# Shaping a minibinder against a putative hydroxypyruvate isomerase

A glutamine on one of the target's strands stands out at this site, hydrogen-bonding to a loop of the starting binder while lying against a binder valine. The target is a putative hydroxypyruvate isomerase from Multicrustacea, and the minibinder has 87 residues. All structures and binding outcomes here are computed predictions, not measurements.

Target sequence: MYACANLSFLFKEAGPIISRHKAAASKGFRFVENDFPTGTTPDELGQAVKESGVTQVLINCFHAVDVIKKINSPNIRLQLDLFHLQMICGNVSNNIKRLLPYTGHVQVAQSPDRYEPSFEGELNMKYVFSELQKAGYEGPVGCEYIPSKSTEESLFWIKDFGLKF

Starting design: GGYQSYNLNIRLKETDGKATVTIEEEDFTLTVTLEKDDDDNYTLTVRFKDKDGNEKSGSVTFSADDEDDAERRAYLFQLQIVVIVPN

This is the structural model for those sequences.
Amino acid sequence: MYACANLSFLFKEAGPIISRHKAAASKGFRFVENDFPTGTTPDELGQAVKESGVTQVLINCFHAVDVIKKINSPNIRLQLDLFHLQMICGNVSNNIKRLLPYTGHVQVAQSPDRYEPSFEGELNMKYVFSELQKAGYEGPVGCEYIPSKSTEESLFWIKDFGLKF
Amino acid sequence: GGYQSYNLNIRLKETDGKATVTIEEEDFTLTVTLEKDDDDNYTLTVRFKDKDGNEKSGSVTFSADDEDDAERRAYLFQLQIVVIVPN
């Protein structure tokens, strides 16, 4: 598994998105992502999901699988967001097993505060990453969290959980 | 290579009950359509065309309270779709 820097969240200290790409490369990231529109913060999206449809996200997840199966293309896959999976459904281990065959990208944050995976919280991240490895997930792991400190201080968990930059 | 996700805001208010957003990239075309079927039912269709011209699609029908609710559901749905861009 390789760590993937979400530039909407990480390296905000570097300023514009192009500067964040350079910062991530300097830290050794091989993968970057930018899933959110300009002007939508992680807090605004998290609040919107919480207010508008905790149950709806899970329903949409299974509907997404139905569409992915009908498309039947290796280029169209599920984005499995472990933070929202825990906040909405729980039962993370069983849902990983169920959803991972359709998954092309995993995103991670600690629950409930959306800090880095190493932060104290509700998800046993060592166990979760072990389940991903056992299931043979080799894709990127999107670091979509709010650093509890600086971005660089929030990255030590990557090697501790067996991820590569 | 890599993956790519899209923030697609589909609006029905200025359409005849059917709105389409198309993303054309060098190696693929992704089309997302939201259509009002009746008062309470909507269909979201995702179409993917690869670099070789092969086109595949899938759809889901869901209920929503109004067009604003249907648009929000379509937005949350498409956040769960990622395009894997081959090298």
């Amino acid at each position: 598994m390789y760590a993937c820097a979400n530039l909407s969240f990480l390296f905000k200290e570097a300023g514009p998105i192009i500067s964040r790409h350079k910062a991530a490369a300097s830290k050794g990231f091989r993968f970057v992502e930018n899933d959110f529109p300009t002007g939508t913060t992680p807090d605004e999206l998290g609040q919107a999901v919480k207010e508008s449809g905790v149950t709806q996200v899970l329903i949409n997840c299974f509907h997404a699988v139905d569409v992915i199966k009908k498309i039947n293309s290796p280029n169209i896959r599920l984005q499995l967001d472990l933070f929202h999976l825990q906040m909405i459904c729980g039962n993370v281990s069983n849902n990983i097993k169920r959803l991972l065959p359709y998954t092309g990208h995993v995103q991670v944050a600690q629950s409930p505060d959306r800090y880095e995976p190493s932060f104290e919280g509700e998800l046993n991240m060592k166990y979760v990453f072990s389940e991903l490895q056992k299931a043979g997930y080799e894709g990127p792991v999107g670091c979509e969290y709010i650093p509890s400190k600086s971005t660089e201080e929030s990255l030590f968990w990557i090697k501790d959980f067996g991820l590569k930059f | 290579g890599g993956y790519q996700s899209y923030n697609l805001n589909i609006r029905l208010k200025e359409t005849d009950g059917k709105a389409t957003v198309t993303i054309e990239e060098e190696d693929f075309t992704l089309t997302v359509t939201l259509e009002k079927d009746d008062d309470d039912n909507y269909t979201l269709t995702v179409r993917f065309k690869d670099k070789d011209g092969n086109e595949k699609s899938g759809s889901v029908t869901f209920s929503a309270d109004d067009e604003d609710d249907a648009e929000r559901r379509a937005y949350l749905f498409q956040l769960q779709i990622v395009v894997i861009v081959p090298n």

Each design is compared with the running best, initially this starting sequence.

## The binder's C-terminal strand and the interface edges

Does binding get worse or better with Tyr3Phe/Asn7His/Val82Pro? Worse, the prediction says. Binder Tyr3 and Asn7 only graze the target beforehand, whereas Val82 pairs its backbone with target Arg77. Proline has no backbone NH and may disrupt that pairing, but the variant cannot be placed reliably, and no edit is tested alone.

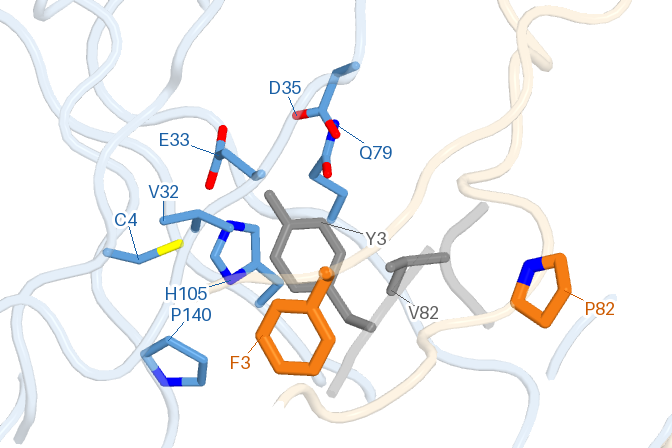
Val82Pro and Tyr3Phe are overlaid on the earlier pose near target Glu33, Gln79 and His105, with old side chains gray, new ones orange and target residues blue. Only one of the repeated predictions is pictured each time, with dashes for its possible hydrogen bonds; the discussion ignores those that don't recur across predictions.

True or false: Lys56Leu binds less tightly than the running best? False; predicted binding is roughly equal. Leucine keeps the contact with target Ile71 and trades a hydrogen bond to target Asn72's backbone for contact with Ser73, perhaps an even exchange.

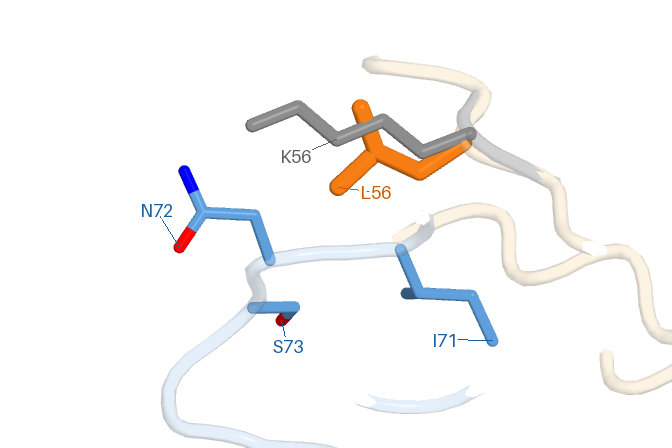
Lys56Leu appears beside target Ile71, Asn72 and Ser73, with the old binder overlaid on the new pose.

Does Asp69Ser/Leu79Gln improve binding? No, it is modelled as roughly neutral. Binder position 69 gives up a faint contact with target Gln56, and position 79 leaves target Leu45. Its hydrogen bond to target Gln79 survives, probably because it comes from the binder's backbone.

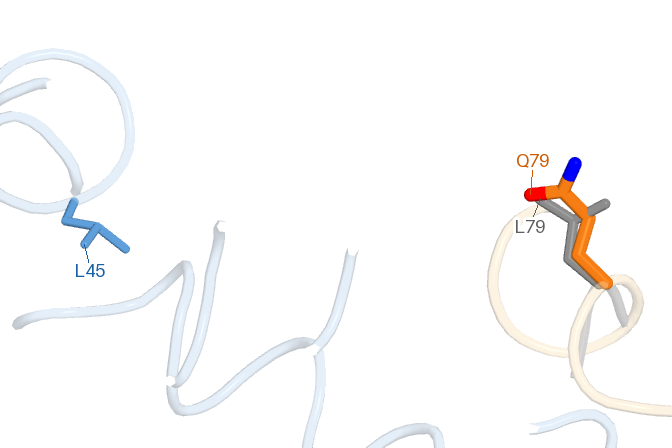
Leu79Gln is shown with target Leu45.

Is binding worse or better with Arg73Leu? Most likely neither, by the prediction. Both side chains rest against target Gln56, suggesting that the positive charge adds little. The starting design remains the running best.

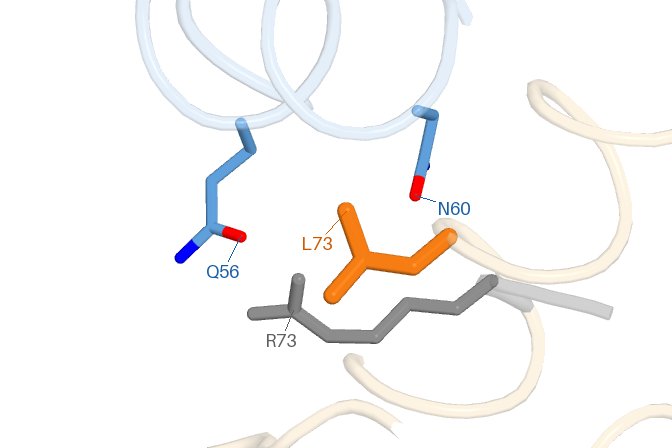
Arg73Leu is shown with target Gln56 and Asn60.

## Along the target's helix and adjoining strand

True or false: Ile81Leu binds less tightly than the running best? False; it is predicted to bind more tightly. Both isomers reach from the binder's C-terminal strand to Ile68 on a target helix. Leucine may fit this nonpolar surface better, though the unchanged contact does not explain the gain. The edit is carried forward.

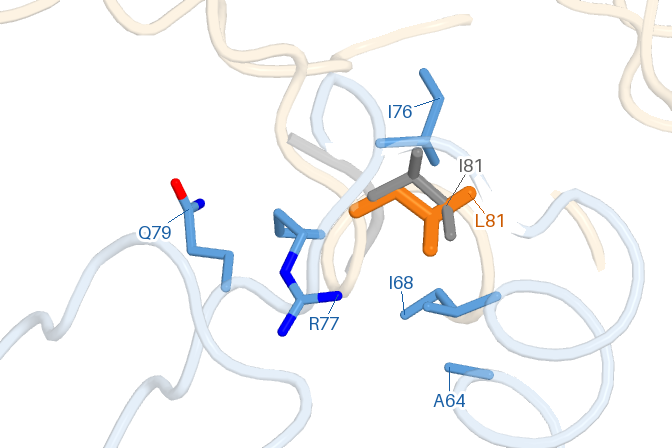
Ile81Leu sits among target Ala64, Ile68 and Ile76.

Does Val21Leu/Val46Leu/Arg73Asp improve binding? Yes, by a large predicted margin. Binder strand position 46 switches from target Ile71 to Val67, staying on the helix's nonpolar surface. Binder position 21 has no stable contact before or after, and position 73 loses a glancing one with target Asn60.

The binder also shifts, and its Asn7 now pairs backbones with target Phe36. This new placement may explain the gain, but no single edit can take the credit. All three are carried forward.

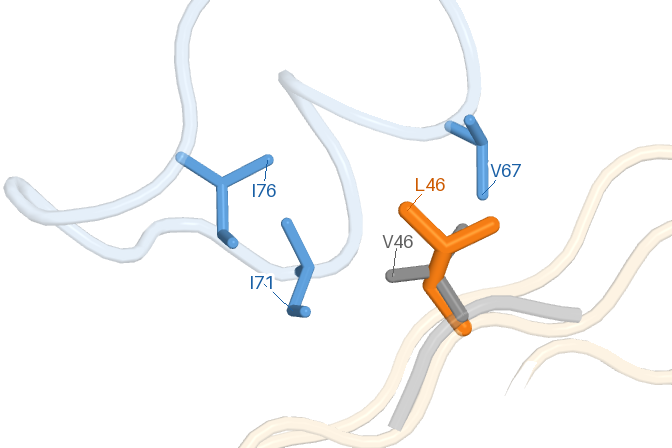
Val46Leu appears near target Val67, Ile71 and Ile76, with the old binder overlaid on the new pose.

Does binding get worse or better with Phe77Leu/Ile84Asn? Far worse, as modelled. Binder Phe77 spans target Val57 and Ile59, while leucine reaches only Ile59. Binder Asn84 keeps the backbone bonds to target Asn75 but loses isoleucine's contact with target Arg77. Reduced nonpolar packing from either binder strand could be responsible.

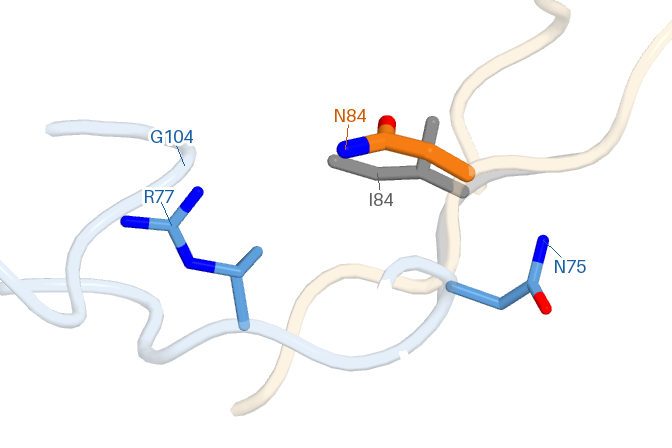
Ile84Asn is shown with target Asn75, Arg77 and Gly104.

## The binder's loops

True or false: Asn7Arg/Phe48Val/Val83Tyr binds less tightly than the running best? True, far less tightly in the prediction. Binder Arg7 forms salt bridges with target Asp35 and Glu144, but asparagine's backbone pairing with target Phe36 disappears. Binder position 48 trades target Asn75 for Ile71, and binder Tyr83 settles on target Ile76, which valine only brushes. The pose shifts, and the new salt bridges apparently cannot offset what is lost.

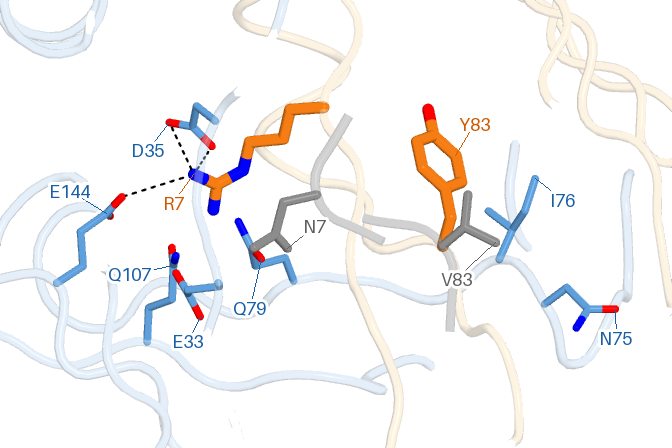
Asn7Arg and Val83Tyr appear near target Asp35, Ile76 and Glu144, with the old binder overlaid on the new pose.

Does Glu67Lys improve binding? No, it makes predicted binding worse. Neither side chain at this loop position holds a contact with the target. Elsewhere, binder Arg11 leaves target Leu45, but the contacts do not show why the charge reversal matters.

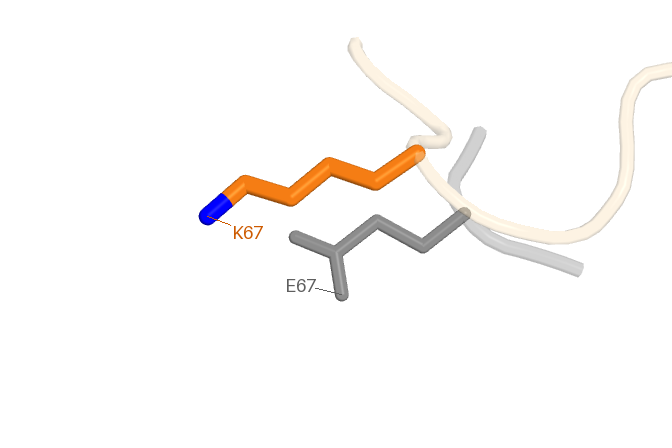
Glu67Lys is shown with no target residue close enough to draw.

Is binding worse or better with Gln80Asn? It is expected to be worse. Binder Gln80 hydrogen-bonds to target Asp81 and His84, whereas asparagine loses those bonds and pairs backbones with target Gln79. Being one carbon shorter, it may lack the reach. Binder Asn7 also loses its pairing with target Phe36.

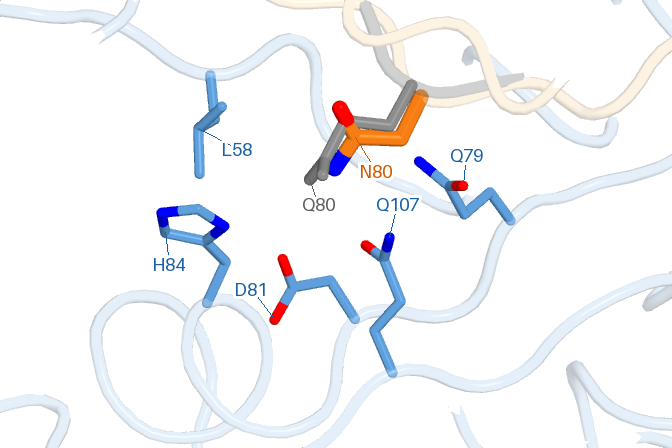
Gln80Asn is shown with target Gln79, Asp81 and His84.

## The target's loop around Phe36

True or false: Ser5Leu/Asp16Glu binds less tightly than the running best? False; computed binding is tighter. On the binder's first strand, Ser5 has no stable contact by now, whereas leucine lies against target Phe36, a natural partner for a nonpolar side chain. Binder loop position 16 stays disengaged, so leucine is the likelier cause, though it is not tested alone. Binder Arg11 also gains a salt bridge with target Glu51. Both edits are carried forward.

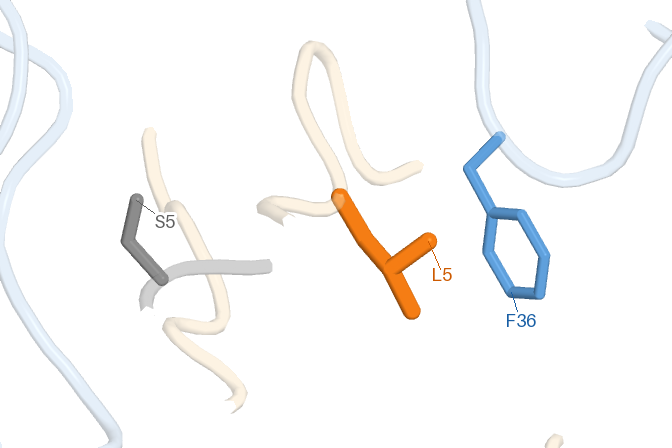
Ser5Leu appears beside target Phe36, with the old binder overlaid on the new pose.

Does Leu8Val/Asn9Ala/Phe77Ile improve binding? No, predicted binding becomes far worse. Binder position 8 skims target Phe36 either way. Binder Ala9 loses asparagine's hydrogen bonds to target Phe36 and Thr40, and binder Ile77 loses phenylalanine's contact with target Val57. The missing polar group, the missing ring or both may account for the drop.

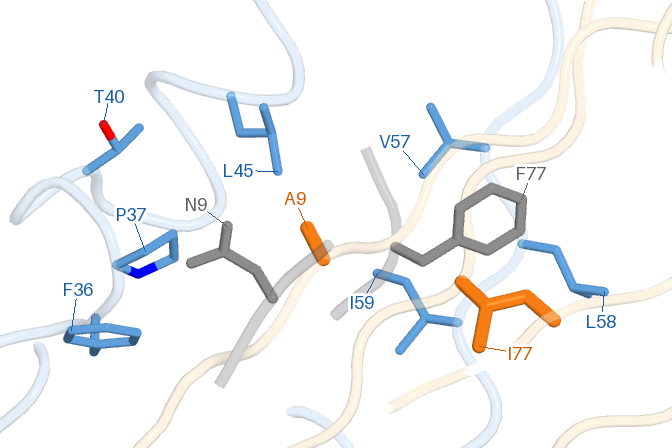
Asn9Ala and Phe77Ile are shown with target Phe36, Thr40 and Val57.

## The paired strands

Does binding get worse or better with Ser57Asn/Gln80Tyr? Far worse, according to the prediction. Binder position 57 remains at the fringe, near target Lys70 and Ile71. In the running best, binder Gln80 now hydrogen-bonds to the backbone of target Ile59. Tyrosine instead bonds to target Val57's backbone and presses against target Ala64 and Leu78. Its bulk may drive the accompanying shift in pose, which unpairs binder Asn7 from target Phe36.

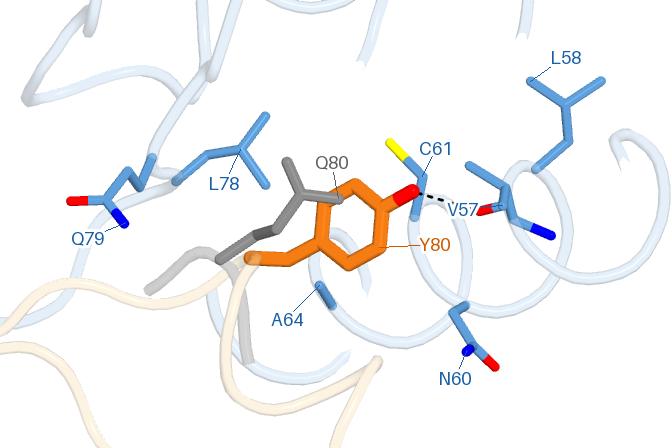
Gln80Tyr sits among target Val57, Cys61, Ala64 and Leu78.

True or false: Tyr6His/Leu79Ile/Val82Met binds less tightly than the running best? True, and the predicted loss is large. Binder Tyr6 lies against target Glu33 and His105 and pairs with Phe36, while histidine holds none of these. Binder Ile79 firms up a faint contact with target Ile59, and binder Met82 keeps valine's partners. Tyr6His is thus the main suspect, though unproven.

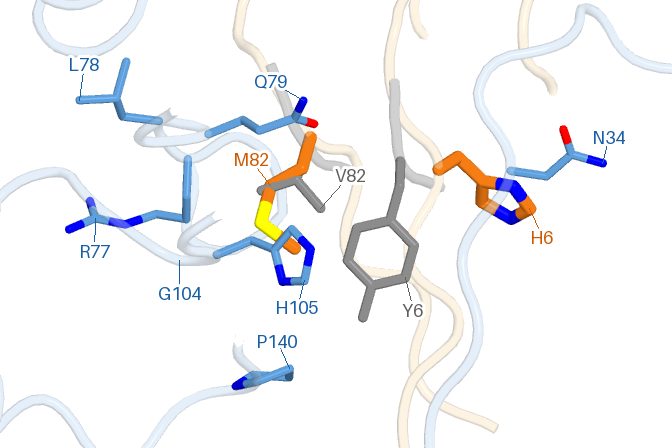
Val82Met and Tyr6His are shown with target Asn34, Arg77 and His105.

Does Leu5Tyr/Gln78Lys improve binding? No, modelled binding is far worse. Binder position 5 leaves target Phe36 for Pro140. Binder Lys78 retains glutamine's backbone pairing with target Val57 and Ile59, but brings a positive charge near target Arg114. Lost packing and repulsion may both contribute.

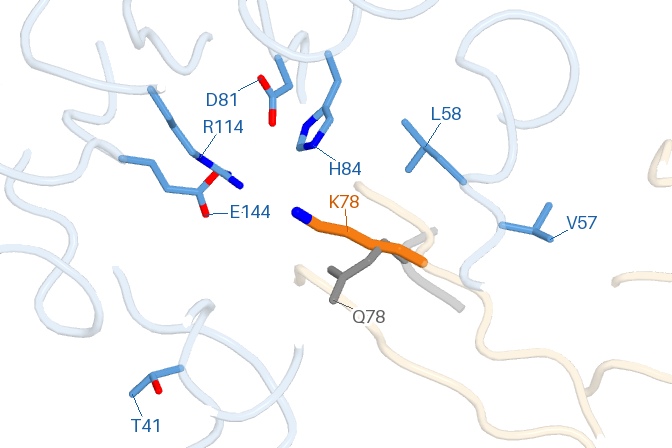
Gln78Lys is shown with target Val57, Leu58 and Arg114.

## The whole interface

The best design overall carries Ser5Leu/Asp16Glu/Val21Leu/Val46Leu/Arg73Asp/Ile81Leu. It is predicted to bind far better than the start, with a confidently modelled interface.

Final sequence: GGYQLYNLNIRLKETEGKATLTIEEEDFTLTVTLEKDDDDNYTLTLRFKDKDGNEKSGSVTFSADDEDDAERDAYLFQLQLVVIVPN

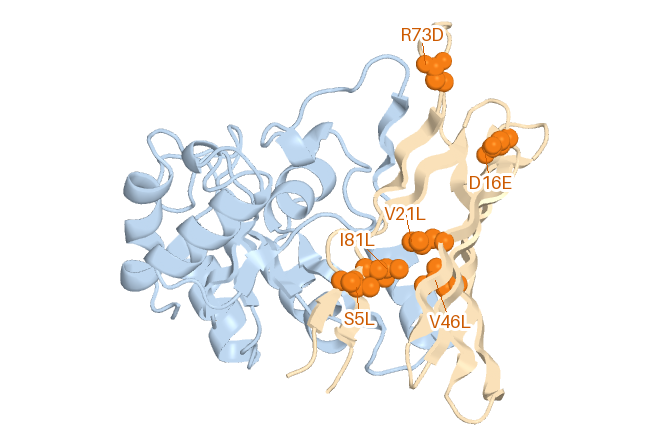
The whole complex shows the target in pale blue and the binder in pale orange, with side chains that differ from the start as orange spheres.

The predictions favor a binder that pairs its backbone with the target in several places. Binder residues 73 to 78 run along target Gly53 to Ile59, binder Gln80, Val82 and Ile84 pair with target Gln79, Arg77 and Asn75, and binder Tyr6, Asn7 and Asn9 hold target Phe36.

Around this framework they favor nonpolar packing, with binder Leu5 on target Phe36, binder Leu46 and Leu81 on the helix, binder Phe77 on target Val57, and binder Ile84 against target Arg77. They also favor the binder's tyrosine at 6, asparagine at 7 and 9, and glutamine at 78 and 80.

They argue against proline in a paired strand, smaller replacements for binder Phe77, shorter or bulkier ones for Gln80, and positive charge at binder positions 7, 67 and 78. Of these preferences, only leucine over isoleucine at 81, glutamine over asparagine at 80 and glutamate over lysine at 67 rest on single edits. The rest are inferred from combined edits and their modelled contacts.